# Mutating an antibody Fv against a HigA family antitoxin

Target, a HigA family addiction module antitoxin from Halomonadaceae: AQKRKVIVMLFQPSHPGKMIRQNFLEPLSLTMTDLASAMDVSVSSISRIVNEKSEMTADMALRLSYVLGIDAKTWMHMQALYSLHIAEKKFTSGSLVKLNFPSEPEELGEKEFYSDL

Starting Fv, heavy and light variable domains: VH: DVQLQESGPSLVKPSQTLSLTCSVTGDSITDDPWSWIRKFPGNRLEYMGYVSYDGSANYNPSLKSRISITRDTSKNQYYLDLNSVTTEDTATYYCANLSNGYWGQGTLVTVSA VL: DIVLTQSPATLSVTPGNSVSLSCRASQSKTFLIHWYQQKSHESPRLLIKFLKRLMSGIPSRFSGSGSGTDFTLSINSVETEDFGMYFCQQITFDTITFGGGTKLEIK

Folding the sequences together gives this model.
Amino acid sequence: AQKRKVIVMLFQPSHPGKMIRQNFLEPLSLTMTDLASAMDVSVSSISRIVNEKSEMTADMALRLSYVLGIDAKTWMHMQALYSLHIAEKKFTSGSLVKLNFPSEPEELGEKEFYSDL
Amino acid sequence: DVQLQESGPSLVKPSQTLSLTCSVTGDSITDDPWSWIRKFPGNRLEYMGYVSYDGSANYNPSLKSRISITRDTSKNQYYLDLNSVTTEDTATYYCANLSNGYWGQGTLVTVSA
Amino acid sequence: DIVLTQSPATLSVTPGNSVSLSCRASQSKTFLIHWYQQKSHESPRLLIKFLKRLMSGIPSRFSGSGSGTDFTLSINSVETEDFGMYFCQQITFDTITFGGGTKLEIK
Repeated sequence: AQKRKVIVMLFQPSHPGKMIRQNFLEPLSLTMTDLASAMDVSVSSISRIVNEKSEMTADMALRLSYVLGIDAKTWMHMQALYSLHIAEKKFTSGSLVKLNFPSEPEELGEKEFYSDL
Repeated sequence: DVQLQESGPSLVKPSQTLSLTCSVTGDSITDDPWSWIRKFPGNRLEYMGYVSYDGSANYNPSLKSRISITRDTSKNQYYLDLNSVTTEDTATYYCANLSNGYWGQGTLVTVSA
Repeated sequence: DIVLTQSPATLSVTPGNSVSLSCRASQSKTFLIHWYQQKSHESPRLLIKFLKRLMSGIPSRFSGSGSGTDFTLSINSVETEDFGMYFCQQITFDTITFGGGTKLEIK
């Protein structure tokens, strides 16, 4: 199933730590220690994600999904959008080389099919 | 040691705005939510709202048309403004960090003509 | 809207005896349930988080239990320092609500 609401975050993606803090910790009056205990992880692990110092990992996304109820794929997608946004700010292509592969007539049609993915 | 201290007038006239200050020492207010709660005569507690770590606010819907909670991080203070008060707003007002269980001592505000 | 009803409103007990304080929610939902003590002229003190988690420095004679809509604060062998008001608190994403309180007093 498609997750349309994830697409809305593209123009200024937030690190998943903001969602944890503003949409869960604050409304529920939870400390980072409370969340870390529920997730069976160190407080420093939660603190680094909540303070946007570390990336969301799949393991942490699964634990957050179990504890907070938000789908693990949503946590990972938020992180991916944020990480891309940050990387794009530093990205340069000057040392990069596009590889020009030989064209085959029937393969061009297949490229159009795959580019829709 | 985190300490919270409420300050402001103890008497407010009906229709005026009740304004209180919470001064926090021992920790920065920048990274946590900070709340206001009041206790009416008869011991009923009512959650009023909080200011978020980014300065935005969240309010009890029952008060949403009359309440404003703001902060000043340079002074390490946050504030309550409650508009158009009536005698039914007479209560002891507490500032609190509910996540950590820190409460101020409370200040009694009487609304009387 | 969730209403927390605490009963009894007043509970008289002889020190040394055990008591249970009731908190009932008006709806069966998943809640975070906390318990507070407030002595005369003091601010509320958090006793128990998450239904059962005793806060640091709170005597082990205090405990919490319950499920569904019915929650209980138990005090084994009440001591004179335990007299005062007790409030339950629930938290949902929409709101924070307190019970009306139970006054624990000497018999």

The site ran along the target's helical Arg21–Leu28 stretch, through the Ser29–Thr31 loop, to Asp34. The heavy chain met polar Arg21, Gln22 and Glu26, while the light chain covered hydrophobic Phe24, Leu28 and Leu30 and formed salt bridges with Asp34.

All structures and outcomes were computed, not measured. Numbering is sequential along each chain, and residues not marked heavy or light are the target's. Each mutant was built on the incumbent, the best design so far.

## Heavy Y53L, light T92F and F93I

Relative to the starting design, these mutations made a far poorer predicted binder. Heavy Tyr53 had packed against Arg21 and Gln22, and light Phe93 against Phe24 and Leu28, while light Thr92 grazed Pro27 and Leu28. The mutant could not be placed reliably, leaving the cause unresolved.

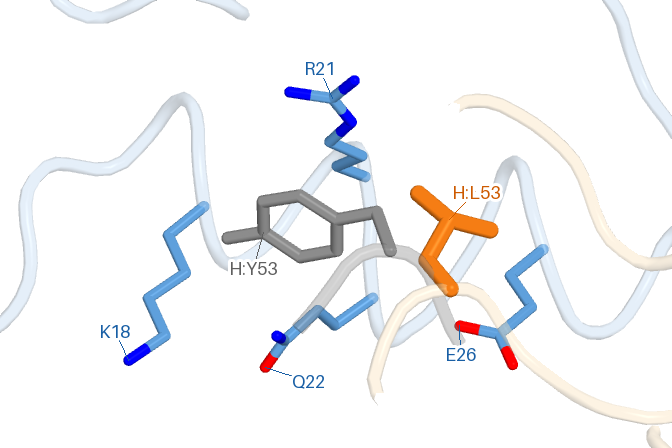
Heavy Y53L near Arg21, Gln22 and Glu26, with the old side chain gray, the new orange and target residues blue. Only one of the repeated predictions is pictured each time, with dashes for its possible hydrogen bonds; some don't hold up in repeat predictions, and the text doesn't count them.

## Heavy S52R and D54Y

Introduced into the same binder, this pair was a large setback for predicted binding. Heavy Ser52 and Asp54 had both hydrogen-bonded to Gln22, and heavy Ser52 also to Glu26. No dependable binding geometry emerged; two bulky replacements may have crowded the helix.

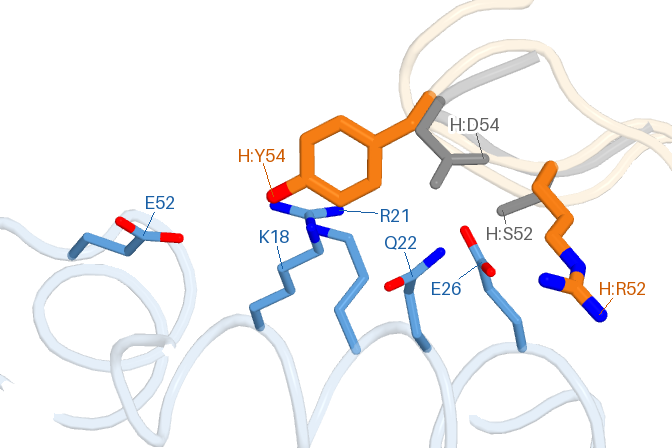
Heavy S52R and D54Y near Arg21, Gln22 and Glu26.

## Heavy P33A and Y53S, light D94S

In a word, the prediction was better, and this mutant became the incumbent. Heavy Ser53 kept the backbone hydrogen bond to Glu26 and traded ring packing for side-chain hydrogen bonds to Gln22 and Glu26, although heavy Ser52 and Asp54 lost theirs to Gln22. Heavy Ala33 still packed against Glu26, and light 94 stayed out of contact. A hydroxyl suits a carboxylate, but its contribution was not isolated.

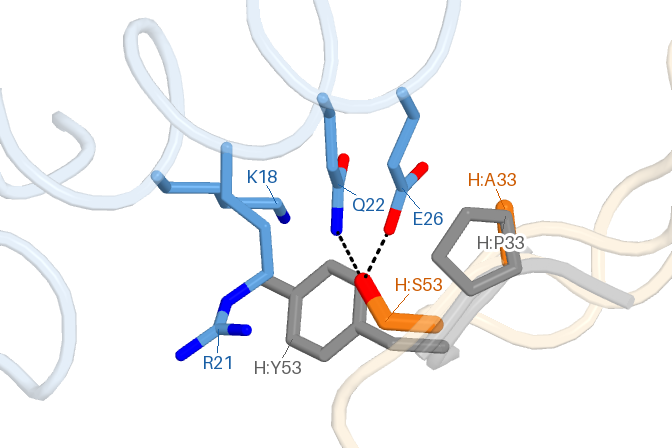
Heavy P33A and Y53S near Arg21, Gln22 and Glu26.

## Heavy S52G and S99A

The computed effect was favorable for binding, and both mutations were carried forward. Heavy Gly52 gave up a hydrogen bond to Glu26, while heavy Ala99 packed against Ser29 and Leu30 as serine had. The contacts did not explain the gain, though a methyl group may suit Leu30 better than a hydroxyl.

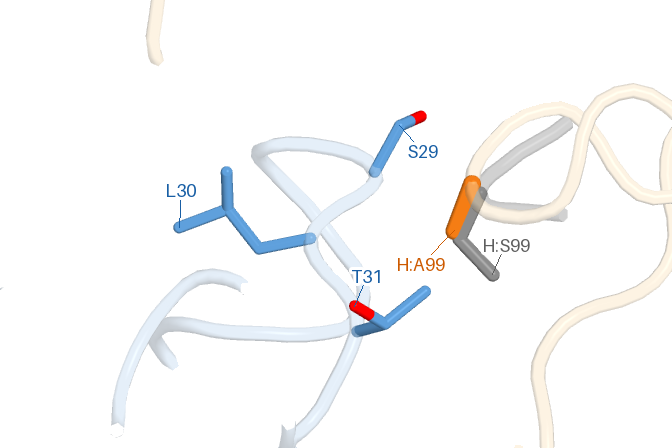
Heavy S99A beside Ser29, Leu30 and Thr31.

## Light T30R, I33L and F93L

This set was flagged for a predicted affinity gain and became the incumbent. Light Arg30 hydrogen-bonded to the Val67 backbone, where the shorter threonine had made no lasting contact. Light Leu93 preserved the hydrophobic packing against Phe24 and Leu28, and light 33 remained off the interface. Arginine's reach plausibly helped, but all three changed together.

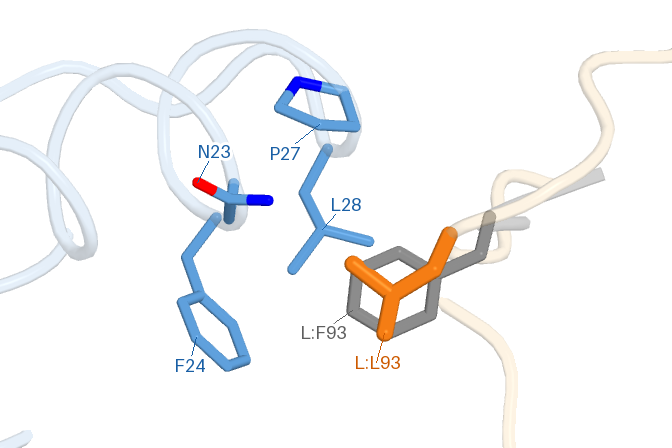
Light F93L beside Phe24, Pro27 and Leu28.

## Heavy D54S, light F50L and R53Q

Against the incumbent, this mutant was a roughly equivalent predicted binder and was not kept. Heavy Ser54 only brushed Gln22, light Leu50 retained Asp34 but lost Leu30, and light Gln53 dropped the hydrogen bond that arginine by then made to Ser37. Light Lys49 gained packing against Asp34. These edge contacts appeared negotiable.

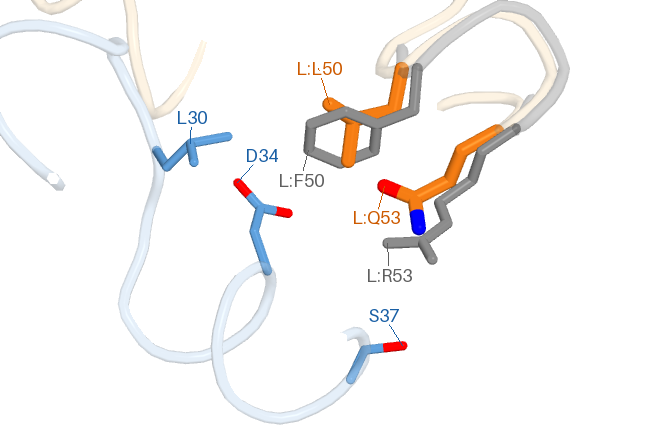
Light F50L and R53Q near Leu30, Asp34 and Ser37.

## Heavy D31S, Y50S and N100F

Introduced into the incumbent, these mutations set predicted binding back. Heavy Ser31 lost the backbone hydrogen bond to Arg21, and heavy Ser50 lost tyrosine's packing against Glu26 and Pro27. Heavy Phe100 gained packing against Thr31, apparently too little to compensate.

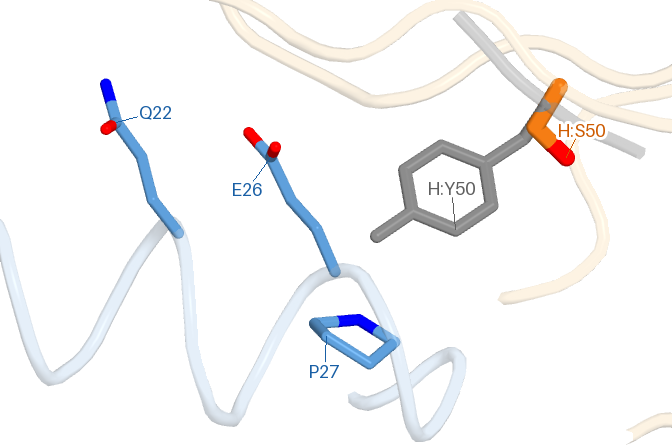
Heavy Y50S near Gln22, Glu26 and Pro27.

## Heavy S53T, light R53K and I91T

The one-word summary of this prediction was worse. Heavy Thr53 kept both hydrogen bonds to Glu26 and added packing against Arg21 and Glu26. Light Lys53 exchanged the Ser37 bond for an Asp34 salt bridge. Light Thr91 still touched Leu28, but a smaller, polar side chain probably covered it less well.

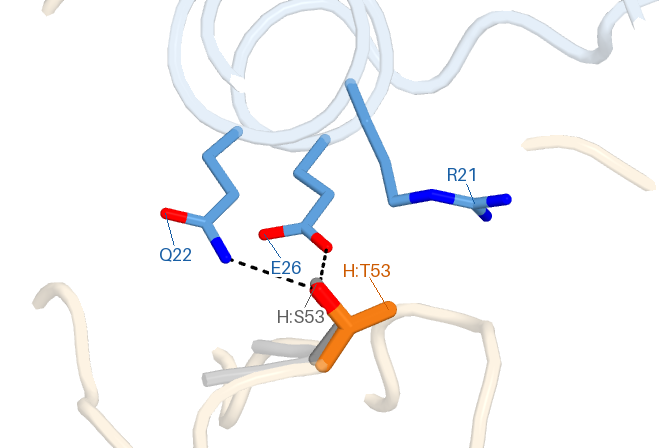
Heavy S53T beside Arg21, Gln22 and Glu26.

## Heavy S53T, light I91T and T92S

The modelled effect was unfavorable for binding. Heavy Thr53 again held Glu26, light Thr91 met Leu28, and light Ser92 skimmed Pro27 and Leu28 as threonine had. Since light Arg53 was intact here, suspicion fell on the two shared mutations.

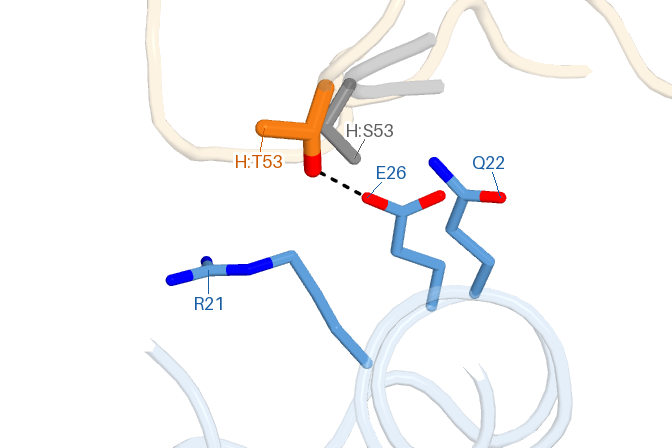
Heavy S53T with Arg21, Gln22 and Glu26.

## Heavy D31S and S53T, light I91T

The flag here was a predicted affinity loss. Heavy Ser31 again lacked the backbone bond to Arg21, suggesting that aspartate helped position the loop, perhaps through charge attraction. Heavy Thr53 and light Thr91 kept their Glu26 and Leu28 contacts, and their effects remained entangled.

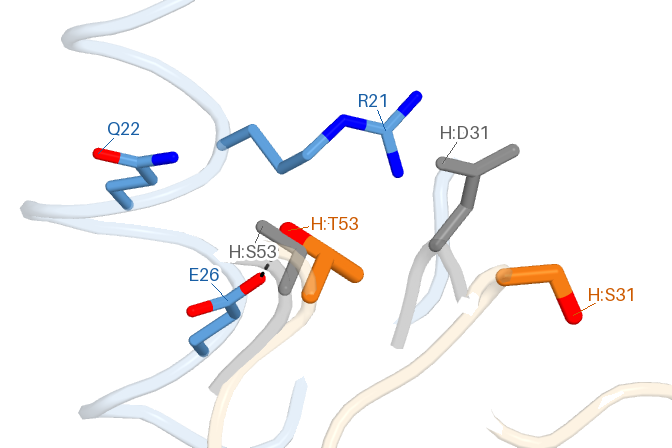
Heavy D31S and S53T near Arg21, Gln22 and Glu26.

## Heavy L98Y, light L93H

Relative to the incumbent, this pair gave a much poorer predicted binder. Heavy Tyr98, like leucine, scarcely reached Ser29. Light His93 added a hydrogen bond to the Asn23 backbone and packing against Pro27, but light Leu32 lost Leu28. A polar ring may have disturbed this hydrophobic patch, or the tyrosine may have strained its own loop.

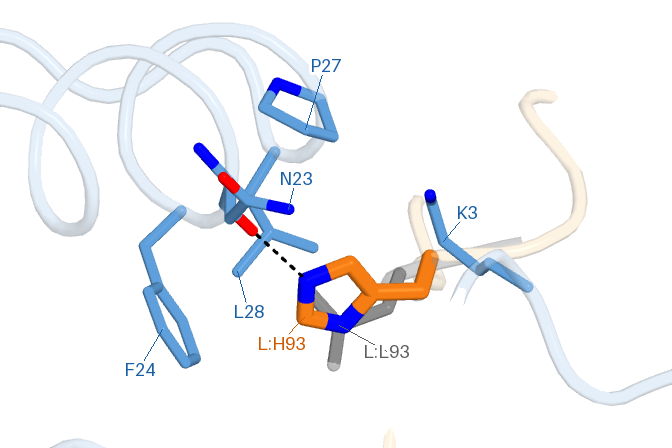
Light L93H among Asn23, Phe24, Pro27 and Leu28.

## Heavy D31P and Y50L, light I91M

In this binder, the trio was a major setback for computed binding. Heavy Pro31 lost the Arg21 bond, and heavy Leu50 lost Pro27 and barely reached Glu26. Light Met91 kept Leu28 and added Ser29, and heavy Asp54 regained its Gln22 bond. As with the serines at heavy 31 and 50, the losses seemed to dominate.

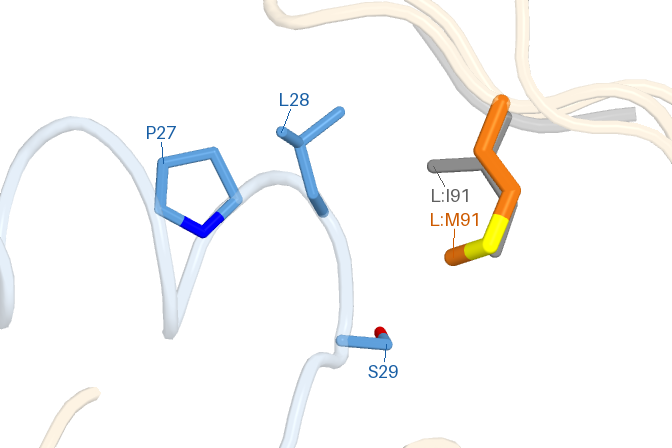
Light I91M beside Pro27, Leu28 and Ser29.

## Heavy A33Q and S53Y, light R53K

Summed up briefly, the prediction was far worse. Heavy Gln33 bonded to the Leu25 backbone, but heavy Tyr53 lacked serine's side-chain bond to Glu26, and heavy Asp31 lost its Arg21 bond. Light Lys53 merely brushed Asp34. Enlarging both heavy residues around Glu26 may have displaced the loops.

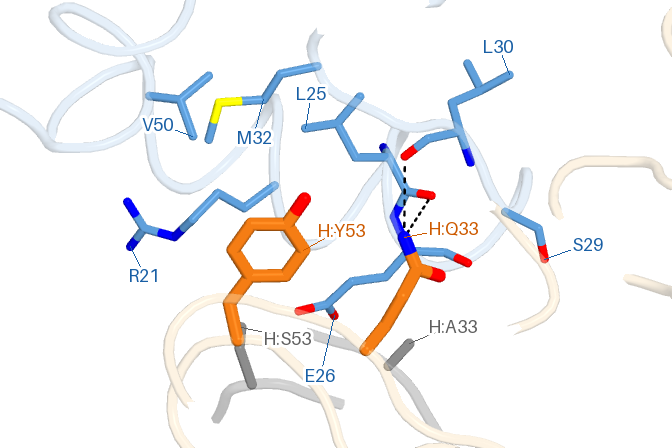
Heavy A33Q and S53Y near Arg21, Leu25 and Glu26.

## Heavy S53D, L98H and N100T

The predicted effect was strongly unfavorable for binding. Heavy Asp53 formed a salt bridge with Arg21 but put negative charge beside Glu26, and heavy Asp31 lost its Arg21 bond. Heavy His98 added hydrogen bonds to Glu26 and Ser29, while heavy Thr100 remained marginal at Thr31. Charge repulsion may have outweighed the new bonds.

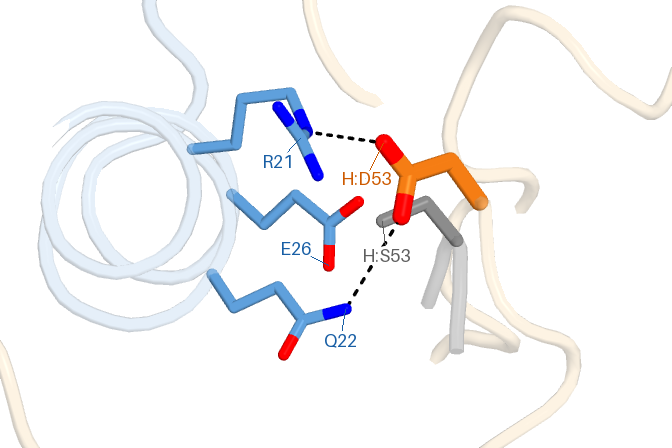
Heavy S53D beside Arg21, Gln22 and Glu26.

## Heavy S53T, light R53K and I96K

This mutant was flagged as about neutral for predicted affinity, and the incumbent stayed. Heavy Thr53 bonded to Gln22 and Glu26, light Lys53 paired with Asp34, and light Lys96 bonded to the Pro27 backbone, which isoleucine had only grazed. With light Ile91 intact, heavy Thr53 seemed tolerable. That implicated light I91T in the earlier losses, unless light Lys96 masked a cost here.

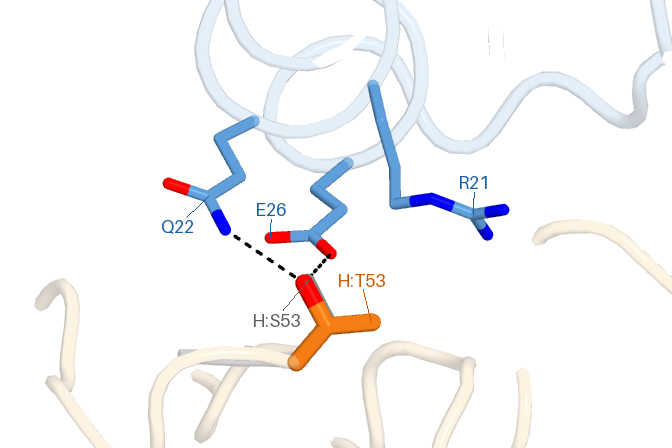
Heavy S53T near Arg21, Gln22 and Glu26.

## The best design

The best design carried heavy P33A, S52G, Y53S and S99A with light T30R, I33L, F93L and D94S. Its interface was modelled confidently, and it was predicted to bind far better than the start.

Its sequence: VH: DVQLQESGPSLVKPSQTLSLTCSVTGDSITDDAWSWIRKFPGNRLEYMGYVGSDGSANYNPSLKSRISITRDTSKNQYYLDLNSVTTEDTATYYCANLANGYWGQGTLVTVSA VL: DIVLTQSPATLSVTPGNSVSLSCRASQSKRFLLHWYQQKSHESPRLLIKFLKRLMSGIPSRFSGSGSGTDFTLSINSVETEDFGMYFCQQITLSTITFGGGTKLEIK

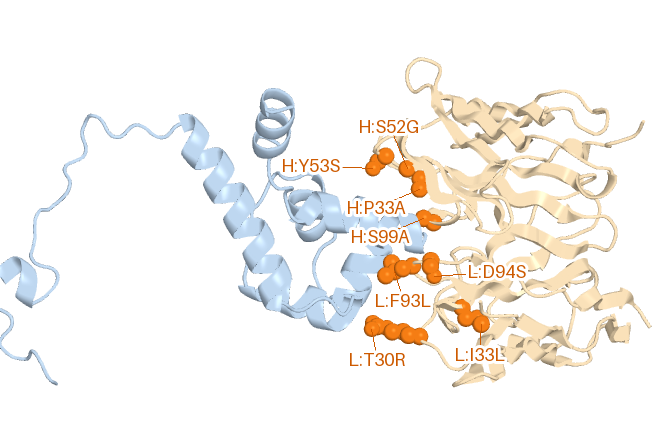
The whole complex, target pale blue and binder pale orange, with mutated side chains as orange spheres.

## What this target wants

Around Glu26, the predictions favored a small hydroxyl at heavy 53, small residues at heavy 33 and 52, and an aromatic ring at heavy 50, with heavy Asp31 holding Arg21. Around Phe24, Leu28 and Leu30, they favored hydrophobic cover from light Leu32, Ile91 and Leu93 and heavy Ala99. At the edges, light Arg30 reached the Val67 backbone and light Lys49 paired with Asp34, while heavy 54 and light 50 and 53 tolerated some change.

Although no mutation was tested alone, the predictions argued against bulk or negative charge beside Glu26, polar residues against Leu28, and replacing heavy Asp31 and Tyr50. Extra hydrogen bonds did not by themselves improve predicted binding.